# Mutating a minibinder against a phosphohistidine phosphatase-like protein

Target, a bilaterian 14 kDa phosphohistidine phosphatase-like protein: MNFRALLLVDVVFRSAVAVKFNSLPASVFGLPQLCNKPVLAKSTPRRWATSMSDDQKLAAVPEVDIDDNGRFKYILIEVHTDSGNSKHVVRGYGWAGFHADVYDKVVPGIEALGLDCECKGGGRIEHHQEEKKLLVYGYSIGYGKADHSITVDLLKRKYPDYESITFTNEGY

Starting 65-residue minibinder: QPAAAAAADDEDEDNITEESLRNQAVFERYARNLLRRNPGGRFLRHLRPRTRRRIEEFRRRQAQQ

The site on the target included the Gly97–Phe98 loop, the helix running from His99 past Glu111, the Ile141–Gly144 loop, and strands carrying Lys73, Cys119 and Arg124. All structures were predicted, and effects on binding were calculated from them, not measured. Each mutant was built on and compared with the reference, the best binder up to that point.

## The acidic loop and the contacts along the target helix

Asp14Gln came out far behind in the prediction. In the binder's acidic loop, Asp14 had formed salt bridges with target Lys73 and Arg124, and the mutant could not be placed reliably. A neutral amide probably could not replace a carboxylate between these positive groups.

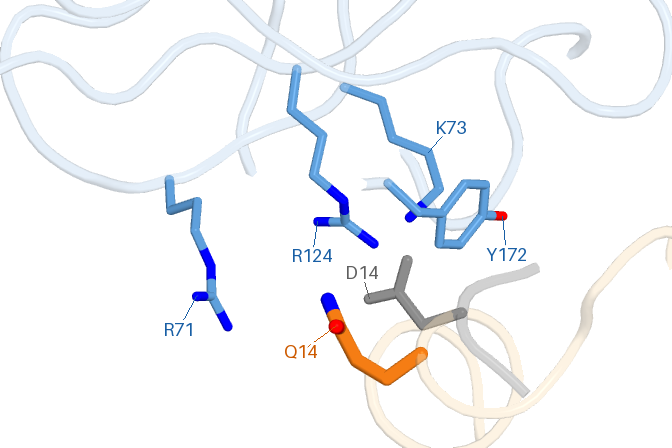
Asp14Gln near target Lys73 and Arg124, with the old side chain gray, the new one orange and target residues blue. Only one of the repeated predictions is pictured each time, with dashes for its possible hydrogen bonds; the discussion ignores those that don't recur across predictions.

Phe43Val + Arg45Ser sharply reduced predicted binding. In binder helix 4, Phe43 had rested on target Ala100 and hydrogen-bonded through its backbone to Asp104 and Tyr143, while Arg45 paired with target Asp116. No dependable complex emerged, and losing the ring, the charge or both could have been responsible.

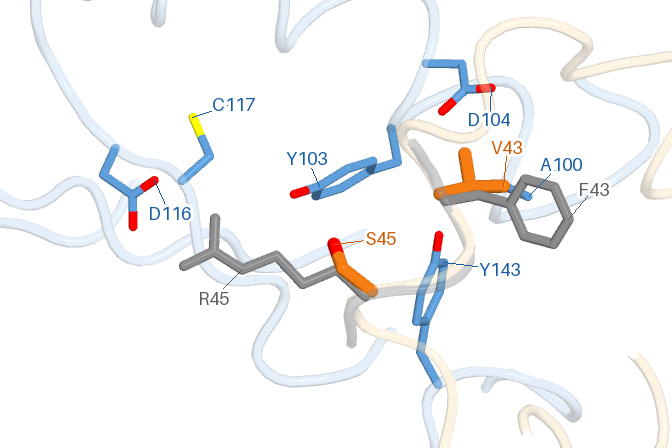
Phe43Val + Arg45Ser overlaid on the reference pose, near target Ala100, Asp104, Asp116 and Tyr143.

The calculation strongly disfavored Ile16Leu + Asn38Gln. Binder Leu16 kept the backbone hydrogen bond to target Tyr172. Asn38, in the loop before helix 4, had touched target Ala100 and Asp104 and hydrogen-bonded to Asp101, whereas Gln38 engaged only Asp104. Binder Phe43 also lost its contacts with Ala100 and Tyr143, and Arg42 left Val107. The longer amide may have unsettled this region, although it was not tested alone.

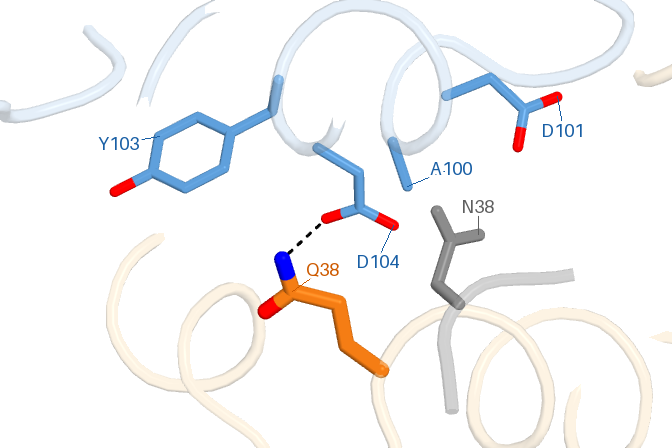
Asn38Gln beside target Ala100, Asp101 and Asp104.

Glu13His + Arg37Asn was predicted to be highly deleterious. Binder Glu13 had hydrogen-bonded to the backbone and side chain of target His99, and Arg37 in helix 3 had lain against target Phe98 while pairing with Asp101. Both mutations removed a charge with a well-matched partner, and the model found no convincing arrangement.

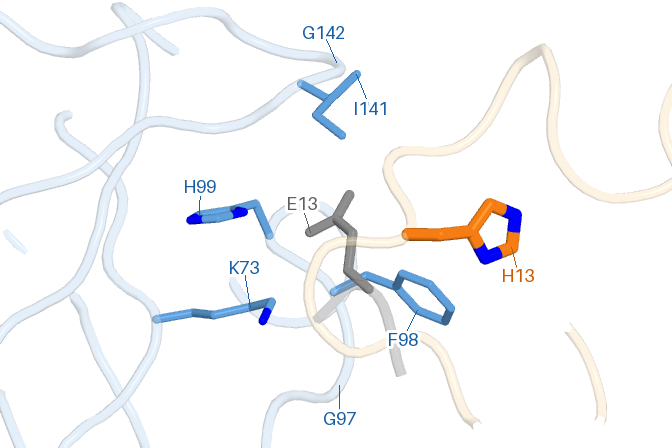
Glu13His near target Gly97, Phe98 and His99.

## Helix 4 and the loops on either side of the site

Arg22Gln + Leu47Phe came out ahead in the prediction and became the reference. Position 22, in binder helix 2, had no consistent target contact before or after. In the loop following helix 4, Leu47 had packed against target Gly142 and Tyr143, and Phe47 also reached Ala100. The binder shifted, giving up its backbone hydrogen bonds to target Tyr172. Broader nonpolar coverage by the ring is a plausible explanation, but neither mutation was isolated.

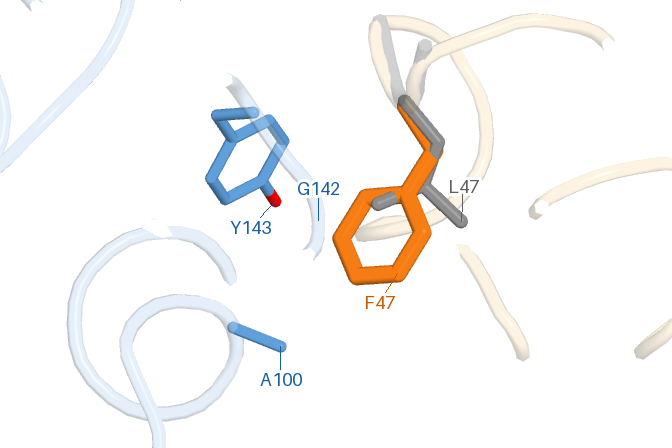
Leu47Phe against target Ala100, Gly142 and Tyr143.

With Asp14Glu + Phe43Leu, predicted binding fell steeply, and no trustworthy pose remained. Glutamate preserved the charge facing target Lys73 and Arg124 but added length, while leucine replaced the flat ring against target Ala100 and Asp104. Keeping charge and hydrophobicity was apparently insufficient at one or both positions.

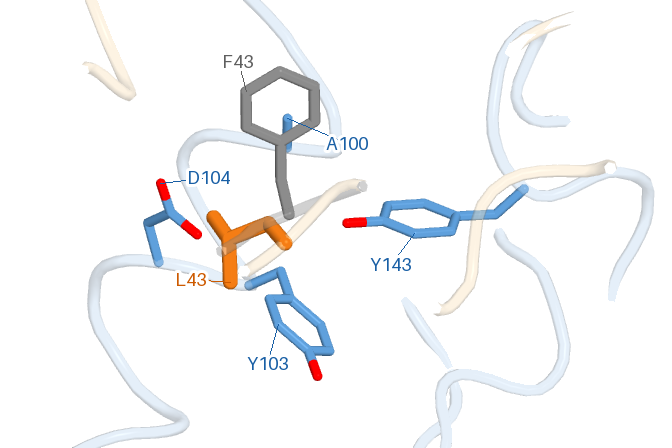
Phe43Leu overlaid on the reference pose, near target Ala100, Asp104 and Tyr143.

Asp12Thr + His46Ser was favored by the calculation and was carried forward. Binder Thr12 still touched target Gly97 but lacked the salt bridge Asp12 had made to Lys73. In helix 4, His46 had covered target Tyr103, Glu118, Cys119 and Tyr143 and hydrogen-bonded to the Cys117 backbone. The smaller Ser46 touched only Cys119 and Tyr143, bonding to the Cys119 backbone instead. The pose moved, and binder Arg45 gained a salt bridge to target Glu111. These exchanges did not clearly explain the gain.

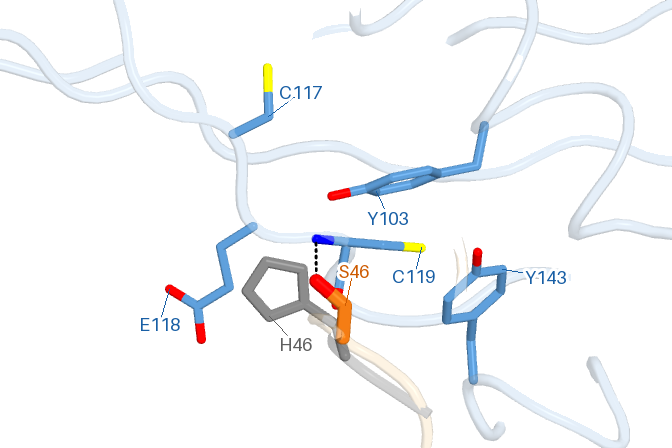
His46Ser among target Tyr103, Cys117, Glu118, Cys119 and Tyr143.

Arg42Gln + Phe43Leu left predicted binding greatly reduced. Binder Arg42 had stretched over target Tyr103 and Pro108 to pair with Glu111, while Gln42 made no lasting contact. Leu43 still packed on target Ala100 and Asp104 but lost the backbone hydrogen bonds to Asp104 and Tyr143, suggesting that helix 4 sat less well.

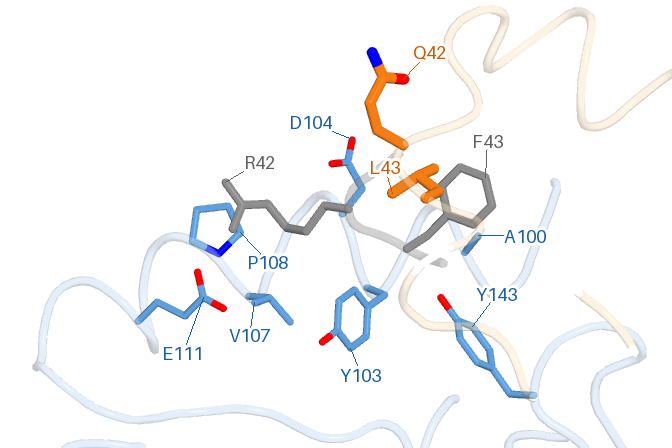
Arg42Gln + Phe43Leu near target Ala100, Tyr103, Asp104, Glu111 and Tyr143.

Asp14Trp + Leu34Val was heavily disfavored by the calculation. A bulky, uncharged indole replaced the partner of target Lys73 and Arg124, and valine shortened a helix 3 side chain that had packed on target Phe98. The binder's placement became uncertain. This fitted a need for aspartate at 14, though Leu34Val may have contributed.

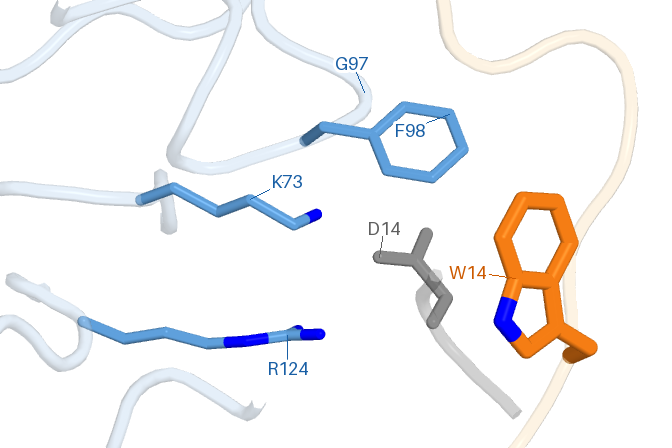
Asp14Trp overlaid on the reference pose, near target Lys73 and Arg124.

Arg42Asn was predicted to be neutral, so the reference stood. Binder Asn42 merely grazed target Tyr103 and Asp104, with no salt bridge to Glu111. Binder Phe43 and Arg45 picked up contacts with Tyr103, perhaps compensating. Arg42 thus looked dispensable, making Phe43Leu the likelier cause of the drop with Arg42Gln + Phe43Leu, although glutamine need not behave like asparagine.

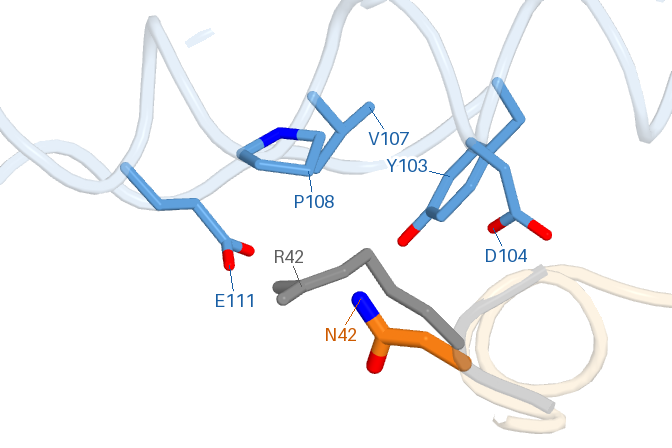
Arg42Asn beside target Tyr103, Asp104 and Glu111.

The reversion Ser46His left predicted binding essentially unchanged, and serine stayed. Histidine recovered its packing on target Tyr103 and Glu118 and its bond to the Cys117 backbone, without a net benefit. Since either residue served, the earlier gain probably came from Asp12Thr, perhaps by easing charge crowding in the binder's acidic loop.

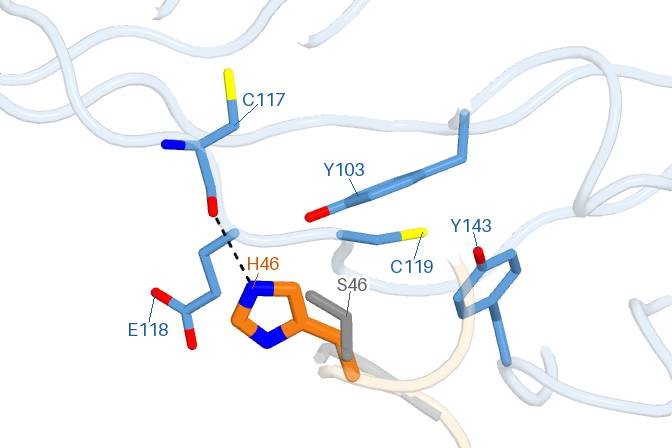
Ser46His among target Tyr103, Cys117, Glu118, Cys119 and Tyr143.

Arg48Phe fell far behind in the prediction. Binder Arg48 had run along target Tyr143, hydrogen-bonding to the Ile141 backbone with its side chain and to the Gly142 backbone with its main chain. The mutant had no credible docking position. A phenyl ring cannot donate such a side-chain bond, which probably mattered beside this exposed backbone.

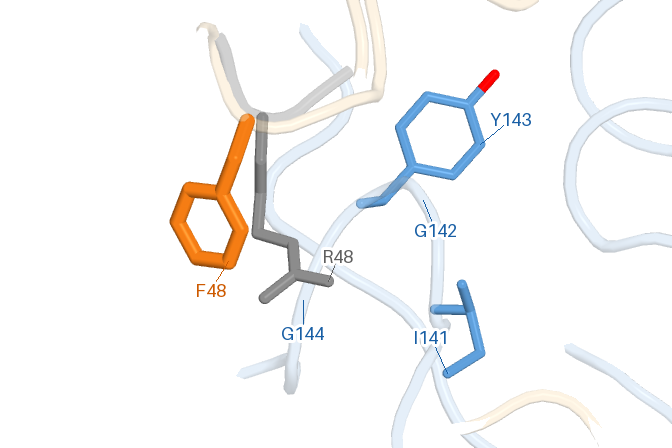
Arg48Phe overlaid on the reference pose, along target Ile141, Gly142, Tyr143 and Gly144.

## The target's Asp101, Asp104, His99 and Ile141

Asn38His improved predicted binding, giving a new reference. Binder Asn38 had hydrogen-bonded only to target Asp101, whereas His38 bonded to both Asp101 and Asp104 and packed against them and Ala100. Elsewhere, binder Ile16 gained contact with target Ile141, while Phe43 lost Asp104 and Phe47 lost Ala100. The compact imidazole seemed to span the aspartates in a way neither asparagine nor glutamine had.

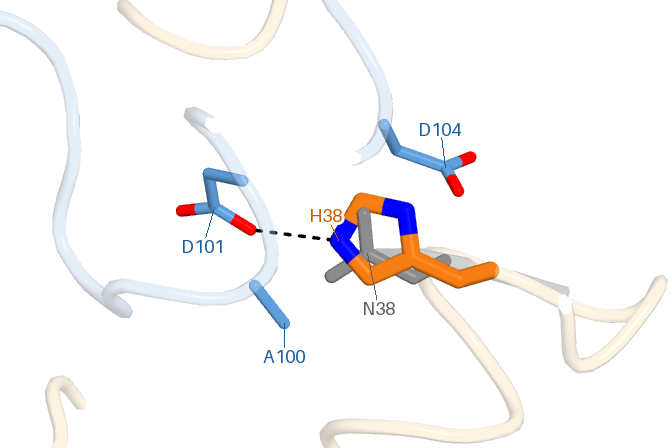
Asn38His beside target Ala100, Asp101 and Asp104.

For Ile16Val, predicted binding was about the same, and the mutation was not kept. Valine in the binder's acidic loop preserved the packing on target Ile141 and added a backbone hydrogen bond to Tyr172. Either branched side chain appeared adequate.

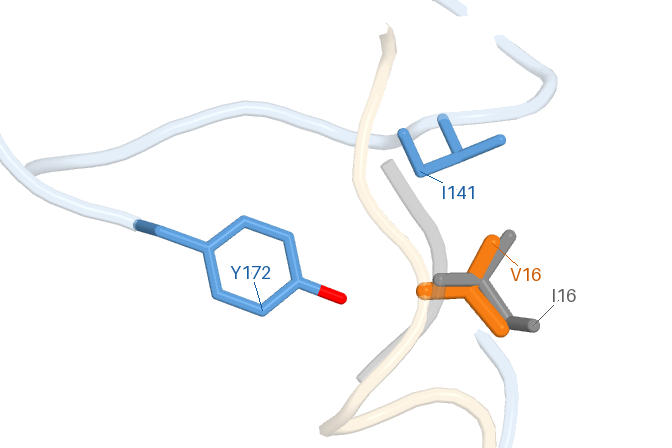
Ile16Val near target Ile141 and Tyr172.

Glu13Asp was predicted to be severely deleterious. Binder Asp13 retained the backbone bond to target Gly97 and the packing on Phe98, and even formed a salt bridge with Lys73. However, it lost the hydrogen bonds to target His99. The shorter side chain presumably could not reach them, and the new ion pair seemed a poor substitute.

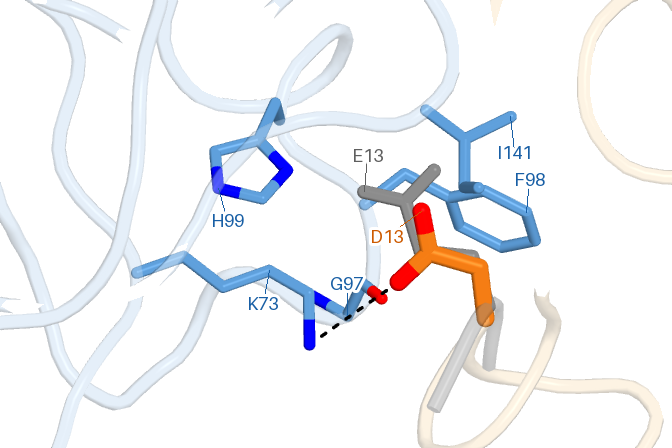
Glu13Asp near target Lys73, Gly97, Phe98 and His99.

Glu11Gly + Glu18Asp reduced predicted binding drastically, leaving no well-defined complex. Binder Glu11 had only brushed target Phe98, while Glu18 in helix 2 packed against target Ile141. Glycine may have loosened the loop, or aspartate weakened the helix and its packing, but such modest contacts did not settle the question.

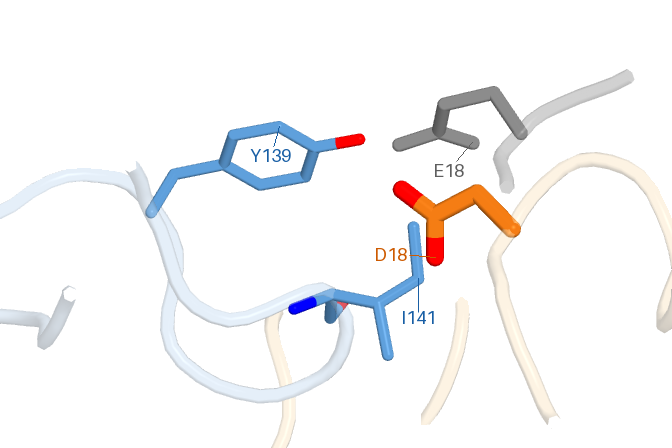
Glu18Asp overlaid on the reference pose, near target Tyr139 and Ile141.

## What the target asks of a binder

The best design carried Asp12Thr + Arg22Gln + Asn38His + His46Ser + Leu47Phe. It came out far ahead of the start in the prediction, with a confidently modelled interface.

Final sequence: QPAAAAAADDETEDNITEESLQNQAVFERYARNLLRRHPGGRFLRSFRPRTRRRIEEFRRRQAQQ

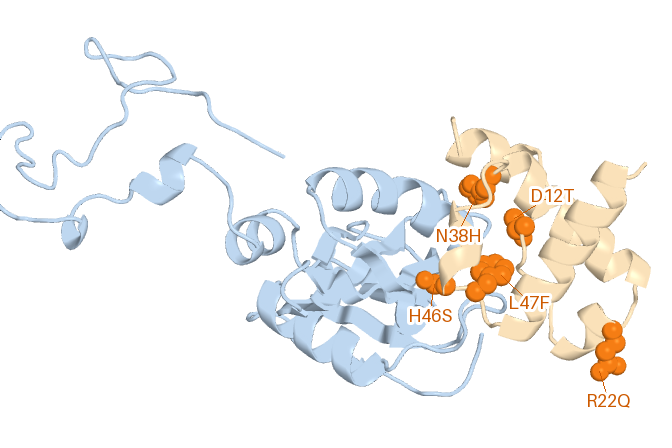
The final complex, with the target pale blue, the binder pale orange and side chains that differ from the start as orange spheres.

The predictions favored precisely placed polar groups on the binder: Glu13 reaching target His99, Asp14 between target Lys73 and Arg124, His38 spanning target Asp101 and Asp104, and Arg48 bonding to the target's Ile141–Gly142 backbone. Around these, binder Tyr30, Leu34 and Arg37 covered target Phe98, while Phe43 sat on target Ala100 and Phe47 on Gly142 and Tyr143. Support for these packing residues came from contacts or paired mutations only.

The calculation tolerated valine at binder position 16, asparagine at 42 and either serine or histidine at 46, and appeared to prefer threonine to aspartate at 12. It argued against shortening Glu13, neutralizing Asp14 or putting phenylalanine at 48, and, less directly, against shrinking Phe43.